An aspartate in a loop, just beyond the end of a helix, marked this site on an ImmA/IrrE family metallo-endopeptidase from Clostridium. The binder was a nanobody (VHH). All structures and outcomes here came from computer prediction, and real binding could differ.

Target: MYIENYVKKSINKLIKKYDTDDMIDIVYNNKNLCIYFCKLTKNLNGYYKYLSPKQQLLVVNENLSKQGKQCALFHEYGHCLLKHKGKTFSNSISGAYTKEEYEADMVSAYMFIVHNSIDNERINEIVLPPRVMYLVCKFLK

Starting nanobody: DVQLQASGGGSVQAGGSLRLSCVASQNLSENSPSGWYRQVPGSQRERVALIGVKKIEYAGSVEGRFTISRDNAKNSIYLQMNNLKPEDSAVYYCRALHEEWYWGQGTQVTVSS

Structure prediction before any mutation:
């Protein structure tokens, strides 16, 4: 419950700061991120790597669907927002579901809801990873 | 909690005009974005117009035809829709950020050819 409210408050603060509900624009307004869409292995949706405060890498698998790319982008941005500095690349490759991965999924779910104006009436038209989909449903209750 | 009440929908012939109103139960902050969205059955809800402190944004399909405005004294936001087209037919929803996001109930706009 605490992390859910923290994620909502953090994103809503950025919405007010940039005067927009376009979550992609919010991600790209972070000038410390180098953002790339590249071919990755089919088991890897993306990764985030913290090199320094001014040099952070965010990579998304270009072969994902449109909704999948958004979800992956917001997930990796979640690591940046929540300051997950040292373990995100390794976790992405190993597939382990850590607390940091759970928190990044929460950021992804909330940003996806805001960006796509999702409500309960449209939830059946979304195709997202099951872990993120669960969190989308949780935010909407 | 904030309640949003949208009104002003109806049926109109192509080329006509409608004005949608959305009244909030509490004062909406000038520093919080508010907007209008629309939804056609079978499609995702899309942003039509957003009004914030620094900027107003329109969907490309409505730019030049629709105008969003805000009257803080009346806790209201408006959407003036001119030169309506059949493809503008949809349920229109207002939305505002006031600590949390709130949706209004929809108002139907139907544009016949």
């Amino acid at each position: 419950m605490y992390i859910e409210n923290y994620v909502k408050k953090s994103i809503n603060k950025l919405i007010k700061k940039y005067d927009t509900d376009d979550m992609i624009d919010i991600v790209y307004n972070n000038k410390n991120l180098c953002i790339y869409f590249c071919k990755l292995t089919k088991n890897l949706n993306g990764y985030y790597k913290y090199l320094s405060p001014k040099q952070q890498l965010l990579v998304v698998n270009e072969n994902l669907s449109k909704q999948g790319k958004q979800c992956a982008l917001f997930h990796e941005y979640g690591h940046c927002l929540l300051k997950h500095k040292g373990k995100t690349f390794s976790n992405s490759i190993s597939g382990a579901y850590t607390k940091e991965e759970y928190e990044a999924d929460m950021v992804s779910a909330y940003m996806f809801i805001v960006h796509n104006s999702i409500d309960n009436e449209r939830i059946n038209e979304i195709v997202l990873p099951p872990r993120v989909m669960y969190l989308v449903c949780k935010f909407l209750k | 909690d904030v309640q949003l009440q949208a009104s002003g929908g109806g049926s109109v012939q192509a080329g006509g005009s409608l004005r949608l109103s959305c009244v909030a139960s509490q004062n909406l902050s000038e520093n919080s974005p508010s907007g209008w969205y629309r939804q056609v059955p079978g499609s995702q809800r899309e942003r039509v117009a957003l009004i914030g402190v620094k900027k107003i944004e329109y969907a490309g399909s409505v730019e030049g035809r629709f105008t969003i405005s805000r009257d803080n004294a009346k806790n209201s936001i408006y959407l003036q829709m001119n030169n309506l087209k059949p493809e503008d037919s949809a349920v229109y929803y207002c939305r505002a950020l006031h600590e949390e996001w709130y949706w209004g109930q929809g108002t139907q706009v139907t544009v016949s050819s």

Numbering runs sequentially along each chain, without an antibody scheme. At the outset, the nanobody's CDR2 backbone hydrogen-bonded to that target aspartate, Asp19, and its framework reached target Asp21 and the loop around Ser117. CDR3 lay along the target helix bearing Lys8, Asn12, Ile15 and Lys16. Each trial altered the incumbent, the best design so far, and was judged against it.

The first trial, Trp101→Ile in CDR3, ranked better and became the incumbent. The tryptophan had rested on target Ile15, whereas isoleucine lay against Val114 on another helix. A compact, branched side chain probably fitted this nonpolar surface more easily.

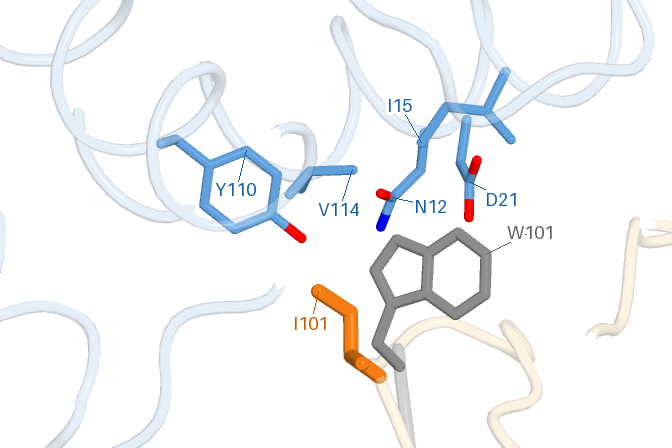
Trp101→Ile near target Ile15, Tyr110 and Val114, with the old side chain gray, the new one orange and target residues blue. Each close-up shows one of several predicted models, with close polar atoms joined by dashes; a bond that most other predictions lack is treated as absent in the text.

Asn31→Glu and Ser32→Tyr in CDR1, with Val53→Thr in CDR2 and Glu100→Ile in CDR3, ranked worse. No reliable pose emerged. Isoleucine could not replace the glutamate's salt bridge to target Lys8, a plausible cost, but no single change could be blamed.

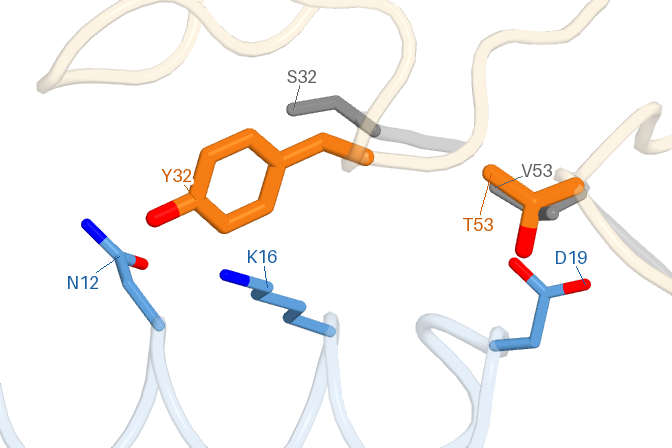
Ser32→Tyr and Val53→Thr, with target Asn12, Lys16 and Asp19.

Val53→Lys with Glu100→Asp improved the ranking, and both were kept. Position 53 retained its backbone hydrogen bond to target Asp19, and the shorter acid still paired with Lys8. Binder Leu97 lost touch with target Asn12. These contacts did not explain the gain.

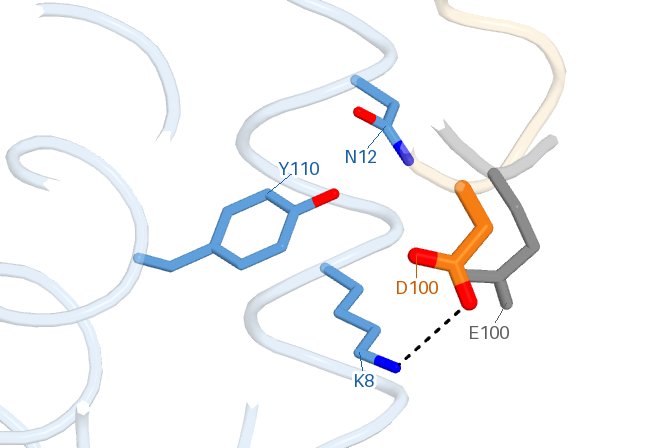
Glu100→Asp beside target Lys8, Asn12 and Tyr110.

Pro33→Leu in CDR1 also ranked better and was carried forward. Proline had touched target Ile15 and Asp19; leucine kept both and reached Thr20 and Asp21, probably filling space along the loop. Binder Trp103 also gained a hydrogen bond to the backbone of target Ile118.

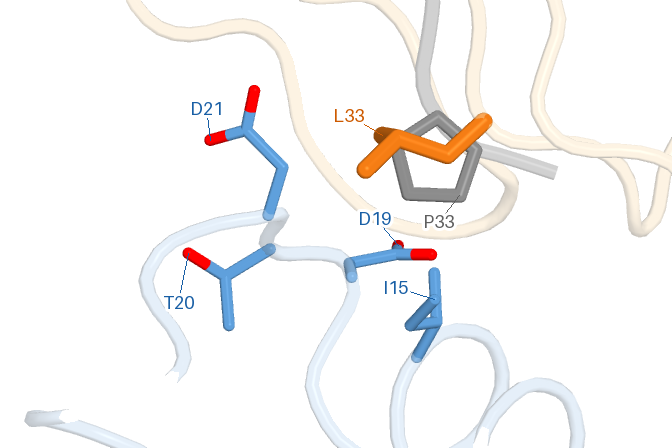
Pro33→Leu against target Ile15, Asp19, Thr20 and Asp21.

Lys53→Ala left the ranking about level, and the incumbent stayed. Both residues bonded to target Asp19 through their backbone, so the lysine side chain appeared dispensable. This hinted that Asp100 had supplied the earlier paired gain.

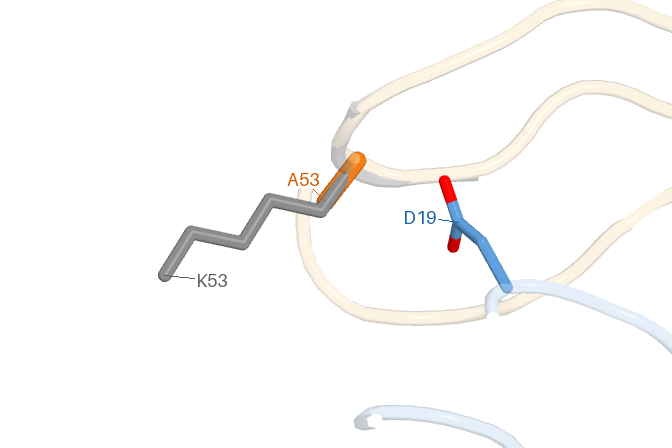
Lys53→Ala beside target Asp19.

With Asp100→Gln, the design ranked far worse. Aspartate had nestled against target Lys8 in a salt bridge, while neutral glutamine only grazed Asn12. Binder Arg95, Ile101 and Trp103 lost contacts with target Val114, Ile113 and Ile118, respectively, suggesting that the charge pair helped hold the whole CDR3 loop in place.

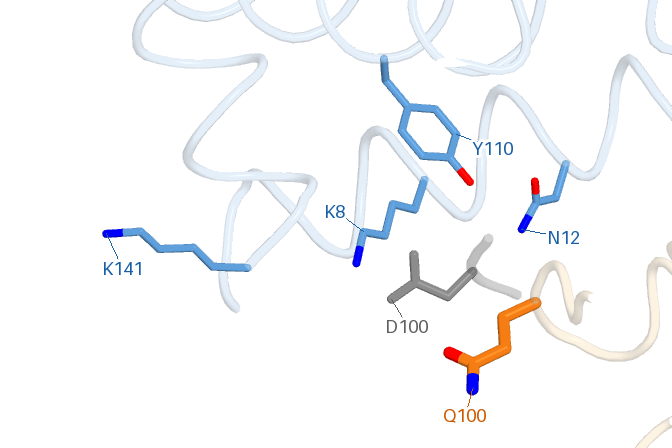
Asp100→Gln near target Lys8, Asn12 and Tyr110.

Lys54→Arg in CDR2 ranked about the same and was not adopted. Arginine kept the backbone bond to target Asp19, added a salt bridge to it, and hydrogen-bonded to the backbone of Lys16 and Lys17. Neighboring binder Lys55 lost its own backbone bond to Asp19, which may have offset those additions.

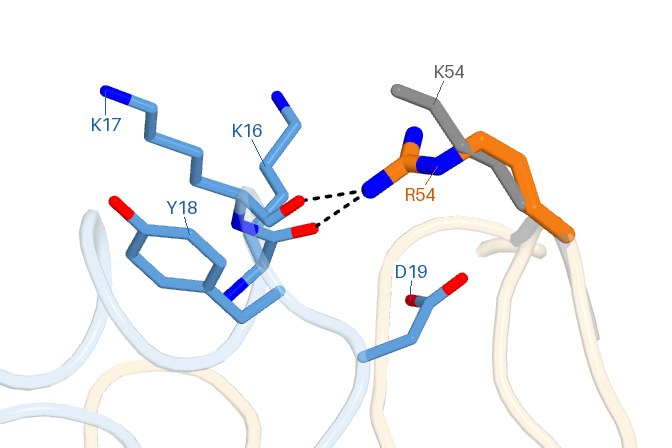
Lys54→Arg with target Lys16, Lys17, Tyr18 and Asp19.

Lys55→Asp, also in CDR2, sent the ranking far lower. Lysine had lain against target Asp19 and hydrogen-bonded to the backbone of Tyr18. Aspartate kept only a backbone bond to Asp19 and set one negative charge beside another, so repulsion probably compounded the lost contacts.

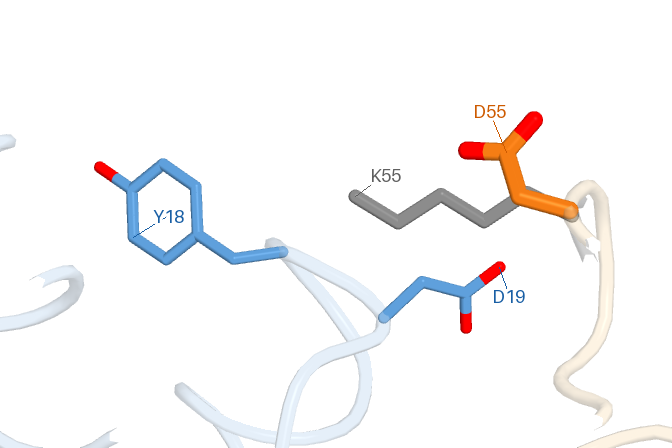
Lys55→Asp next to target Tyr18 and Asp19.

A worse ranking followed Arg95→Trp at the base of CDR3. Arginine had linked two parts of the target, forming a salt bridge with Asp21 and a hydrogen bond to the backbone of Val114. Tryptophan merely brushed Asp21 and Ser117, and binder Tyr37 switched its hydrogen bond from the former to the latter. The neutral ring seemed unable to stand in for the charged link.

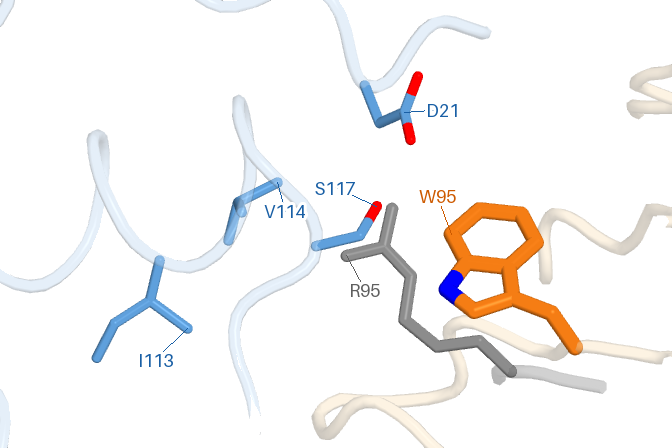
Arg95→Trp among target Asp21, Ile113, Val114 and Ser117.

Together, Leu33→Asn, Lys55→His, Asp100→Ser and Ile101→Trp ranked far worse. The variant could not be placed with confidence. It gave up the acid facing target Lys8, the lysine beside Asp19, and two aliphatic side chains, including the isoleucine that by then touched Tyr110, Ile113 and Val114. Their separate costs could not be told apart.

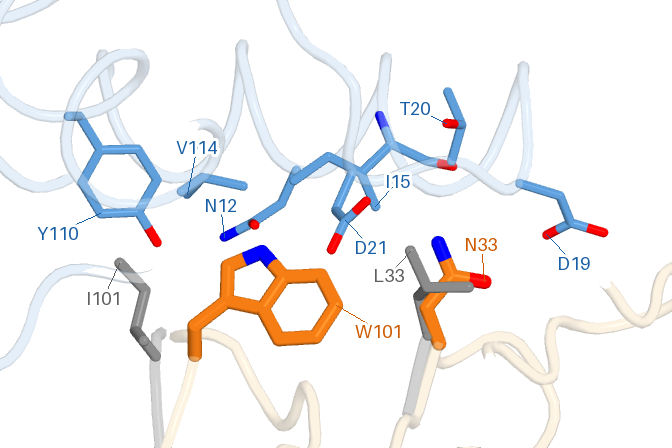
Leu33→Asn and Ile101→Trp, laid onto the incumbent's pose, with target Ile15, Asp19, Asp21, Tyr110 and Val114.

Lys54→Arg combined with Arg95→Trp ranked worse than the incumbent. Tryptophan again forfeited the bonds to target Asp21 and Val114, and Arg54 this time made only its backbone bond to Asp19. A new salt bridge from binder Arg45 to target Glu121 apparently did not compensate.

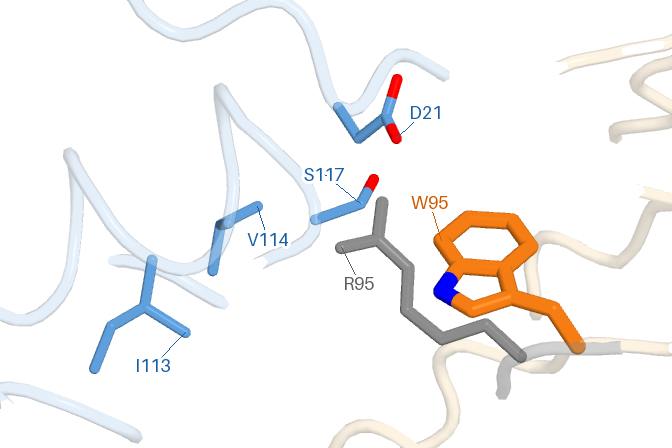
Arg95→Trp with target Asp21, Ile113, Val114 and Ser117.

The set of Gly52→Ala in CDR2 with Arg95→Lys, Asp100→Glu and Ile101→Val ranked far worse. Alanine met target Asp19, and the salt bridges to Asp21 and Lys8 survived. However, Lys95 lacked the bond to the Val114 backbone, and Val101 lost Ile113 and Val114 and hardly reached Tyr110. Conserving charge and general character was not enough, though the responsible change was not isolated.

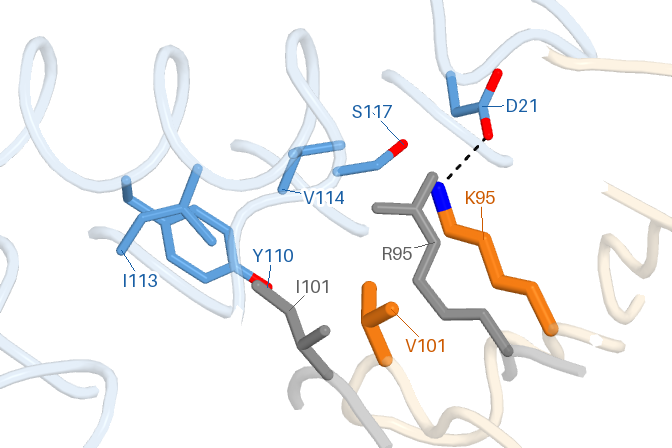
Arg95→Lys and Ile101→Val near target Asp21, Tyr110, Ile113 and Val114.

Asn31→Gly, Lys53→Ala, Lys54→Arg and His98→Asp ranked better, and all four entered the incumbent. In CDR3, where histidine had made no lasting contact, Asp98 formed a salt bridge with target Lys16 and a backbone hydrogen bond to Asn12. Gly31 largely withdrew from Lys16, and binder Ser29 gained a hydrogen bond to it. Ala53 kept its backbone bond, while Arg54 engaged Asp19 and the backbone of Lys16 and Lys17. Because the changes at 53 and 54 had each been neutral alone, the new arrangement around Lys16 was a plausible but unproven source of the gain.

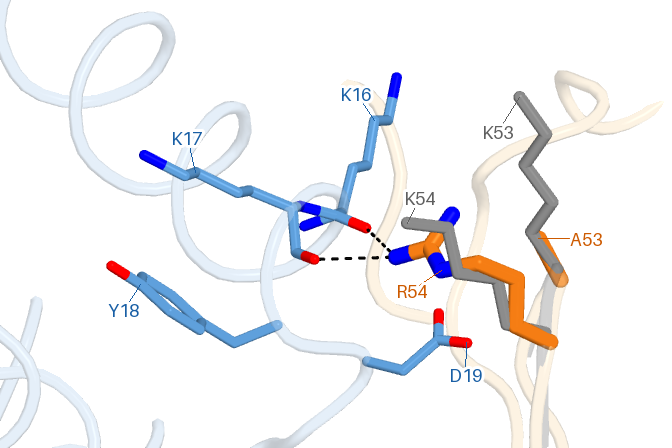
Lys54→Arg and Lys53→Ala with target Lys16, Lys17, Tyr18 and Asp19.

Lys55→Arg made no real difference to the ranking, so lysine stayed. Arginine lost the bond to the backbone of target Tyr18 but still lay against Asp19. Set beside the aspartate result, this suggested that a long, positive side chain mattered more than that particular bond.

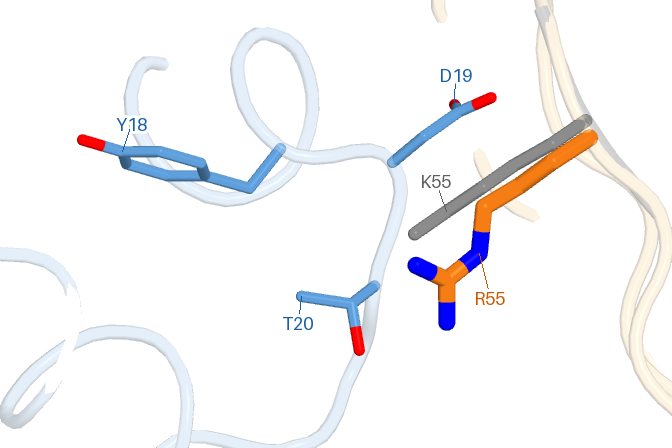
Lys55→Arg beside target Tyr18, Asp19 and Thr20.

Gly52→Thr with Lys55→Arg likewise ranked level and was set aside. Where glycine had scarcely touched target Asp19, threonine leaned on it and formed a hydrogen bond, and Arg55 added a salt bridge. Binder Leu33 lost contact with Asp19, however, and Tyr37 and Arg47 each lost a contact with target Asp21, so gains and losses may have cancelled.

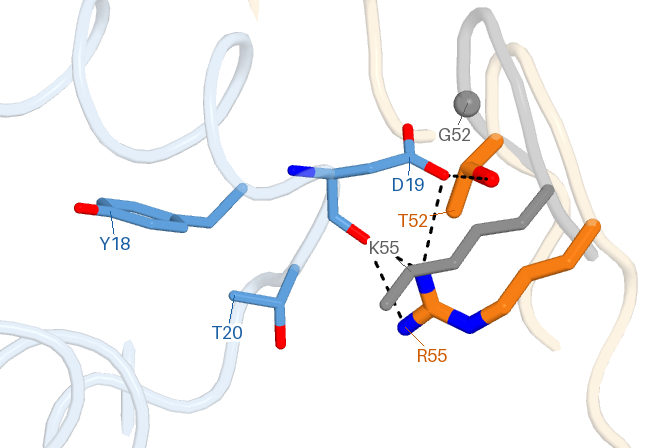
Lys55→Arg and Gly52→Thr around target Tyr18, Asp19 and Thr20.

Gly52→Thr with Glu99→Asp in CDR3 ranked about the same, leaving the incumbent in place. Either acid at 99 bonded to target Asn12 through its backbone. Threonine again engaged target Asp19, but binder Ala53 and Arg54 lost their backbone bonds to it, apparently exchanging one set of contacts for another.

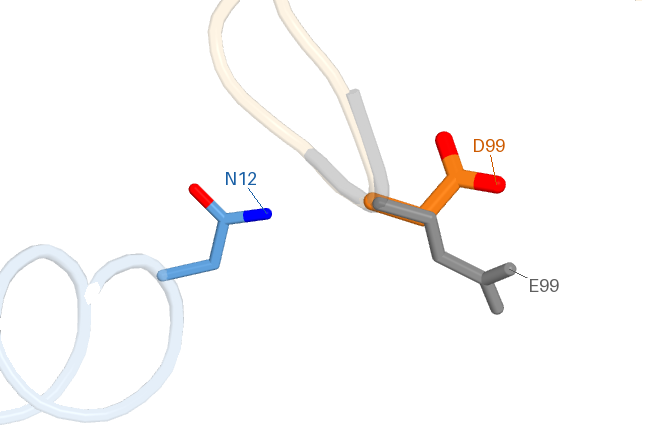
Glu99→Asp beside target Asn12.

The best design overall was therefore the one from the thirteenth trial, carrying Asn31→Gly, Pro33→Leu, Val53→Ala, Lys54→Arg, His98→Asp, Glu100→Asp and Trp101→Ile. It ranked far better than the starting nanobody, and its interface was predicted with confidence.

Final nanobody: DVQLQASGGGSVQAGGSLRLSCVASQNLSEGSLSGWYRQVPGSQRERVALIGARKIEYAGSVEGRFTISRDNAKNSIYLQMNNLKPEDSAVYYCRALDEDIYWGQGTQVTVSS

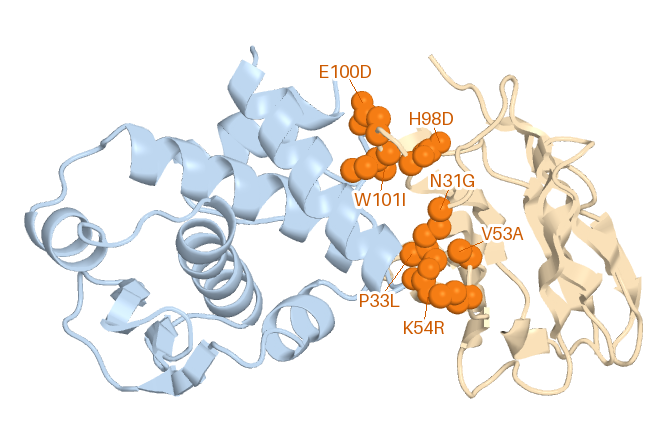
The final complex, with the target pale blue, the nanobody pale orange and side chains that differ from the start as orange spheres.

The predictions favored a binder that matched this target's charges locally. The basic target helix called for an acid at binder position 100, probably best as aspartate, opposite Lys8; Asp98 opposite Lys16 had support only as part of a group. The acidic target loop called for lysine or arginine at 55 beside Asp19, and for Arg95 linking Asp21 to the Val114 backbone. Aliphatic packing completed the fit, with Leu33 over target Ile15 and the loop, and Ile101 against Tyr110, Ile113 and Val114. Framework Tyr37, Arg45, Arg47 and Trp103 also contributed contacts but were never varied.

Binder positions 53 and 54 tolerated substitution while keeping their backbone bonds, and extra side-chain contacts to target Asp19 did not by themselves raise the ranking. The predictions argued against an acid at 55, a neutral residue at 100, and tryptophan at 95 or 101.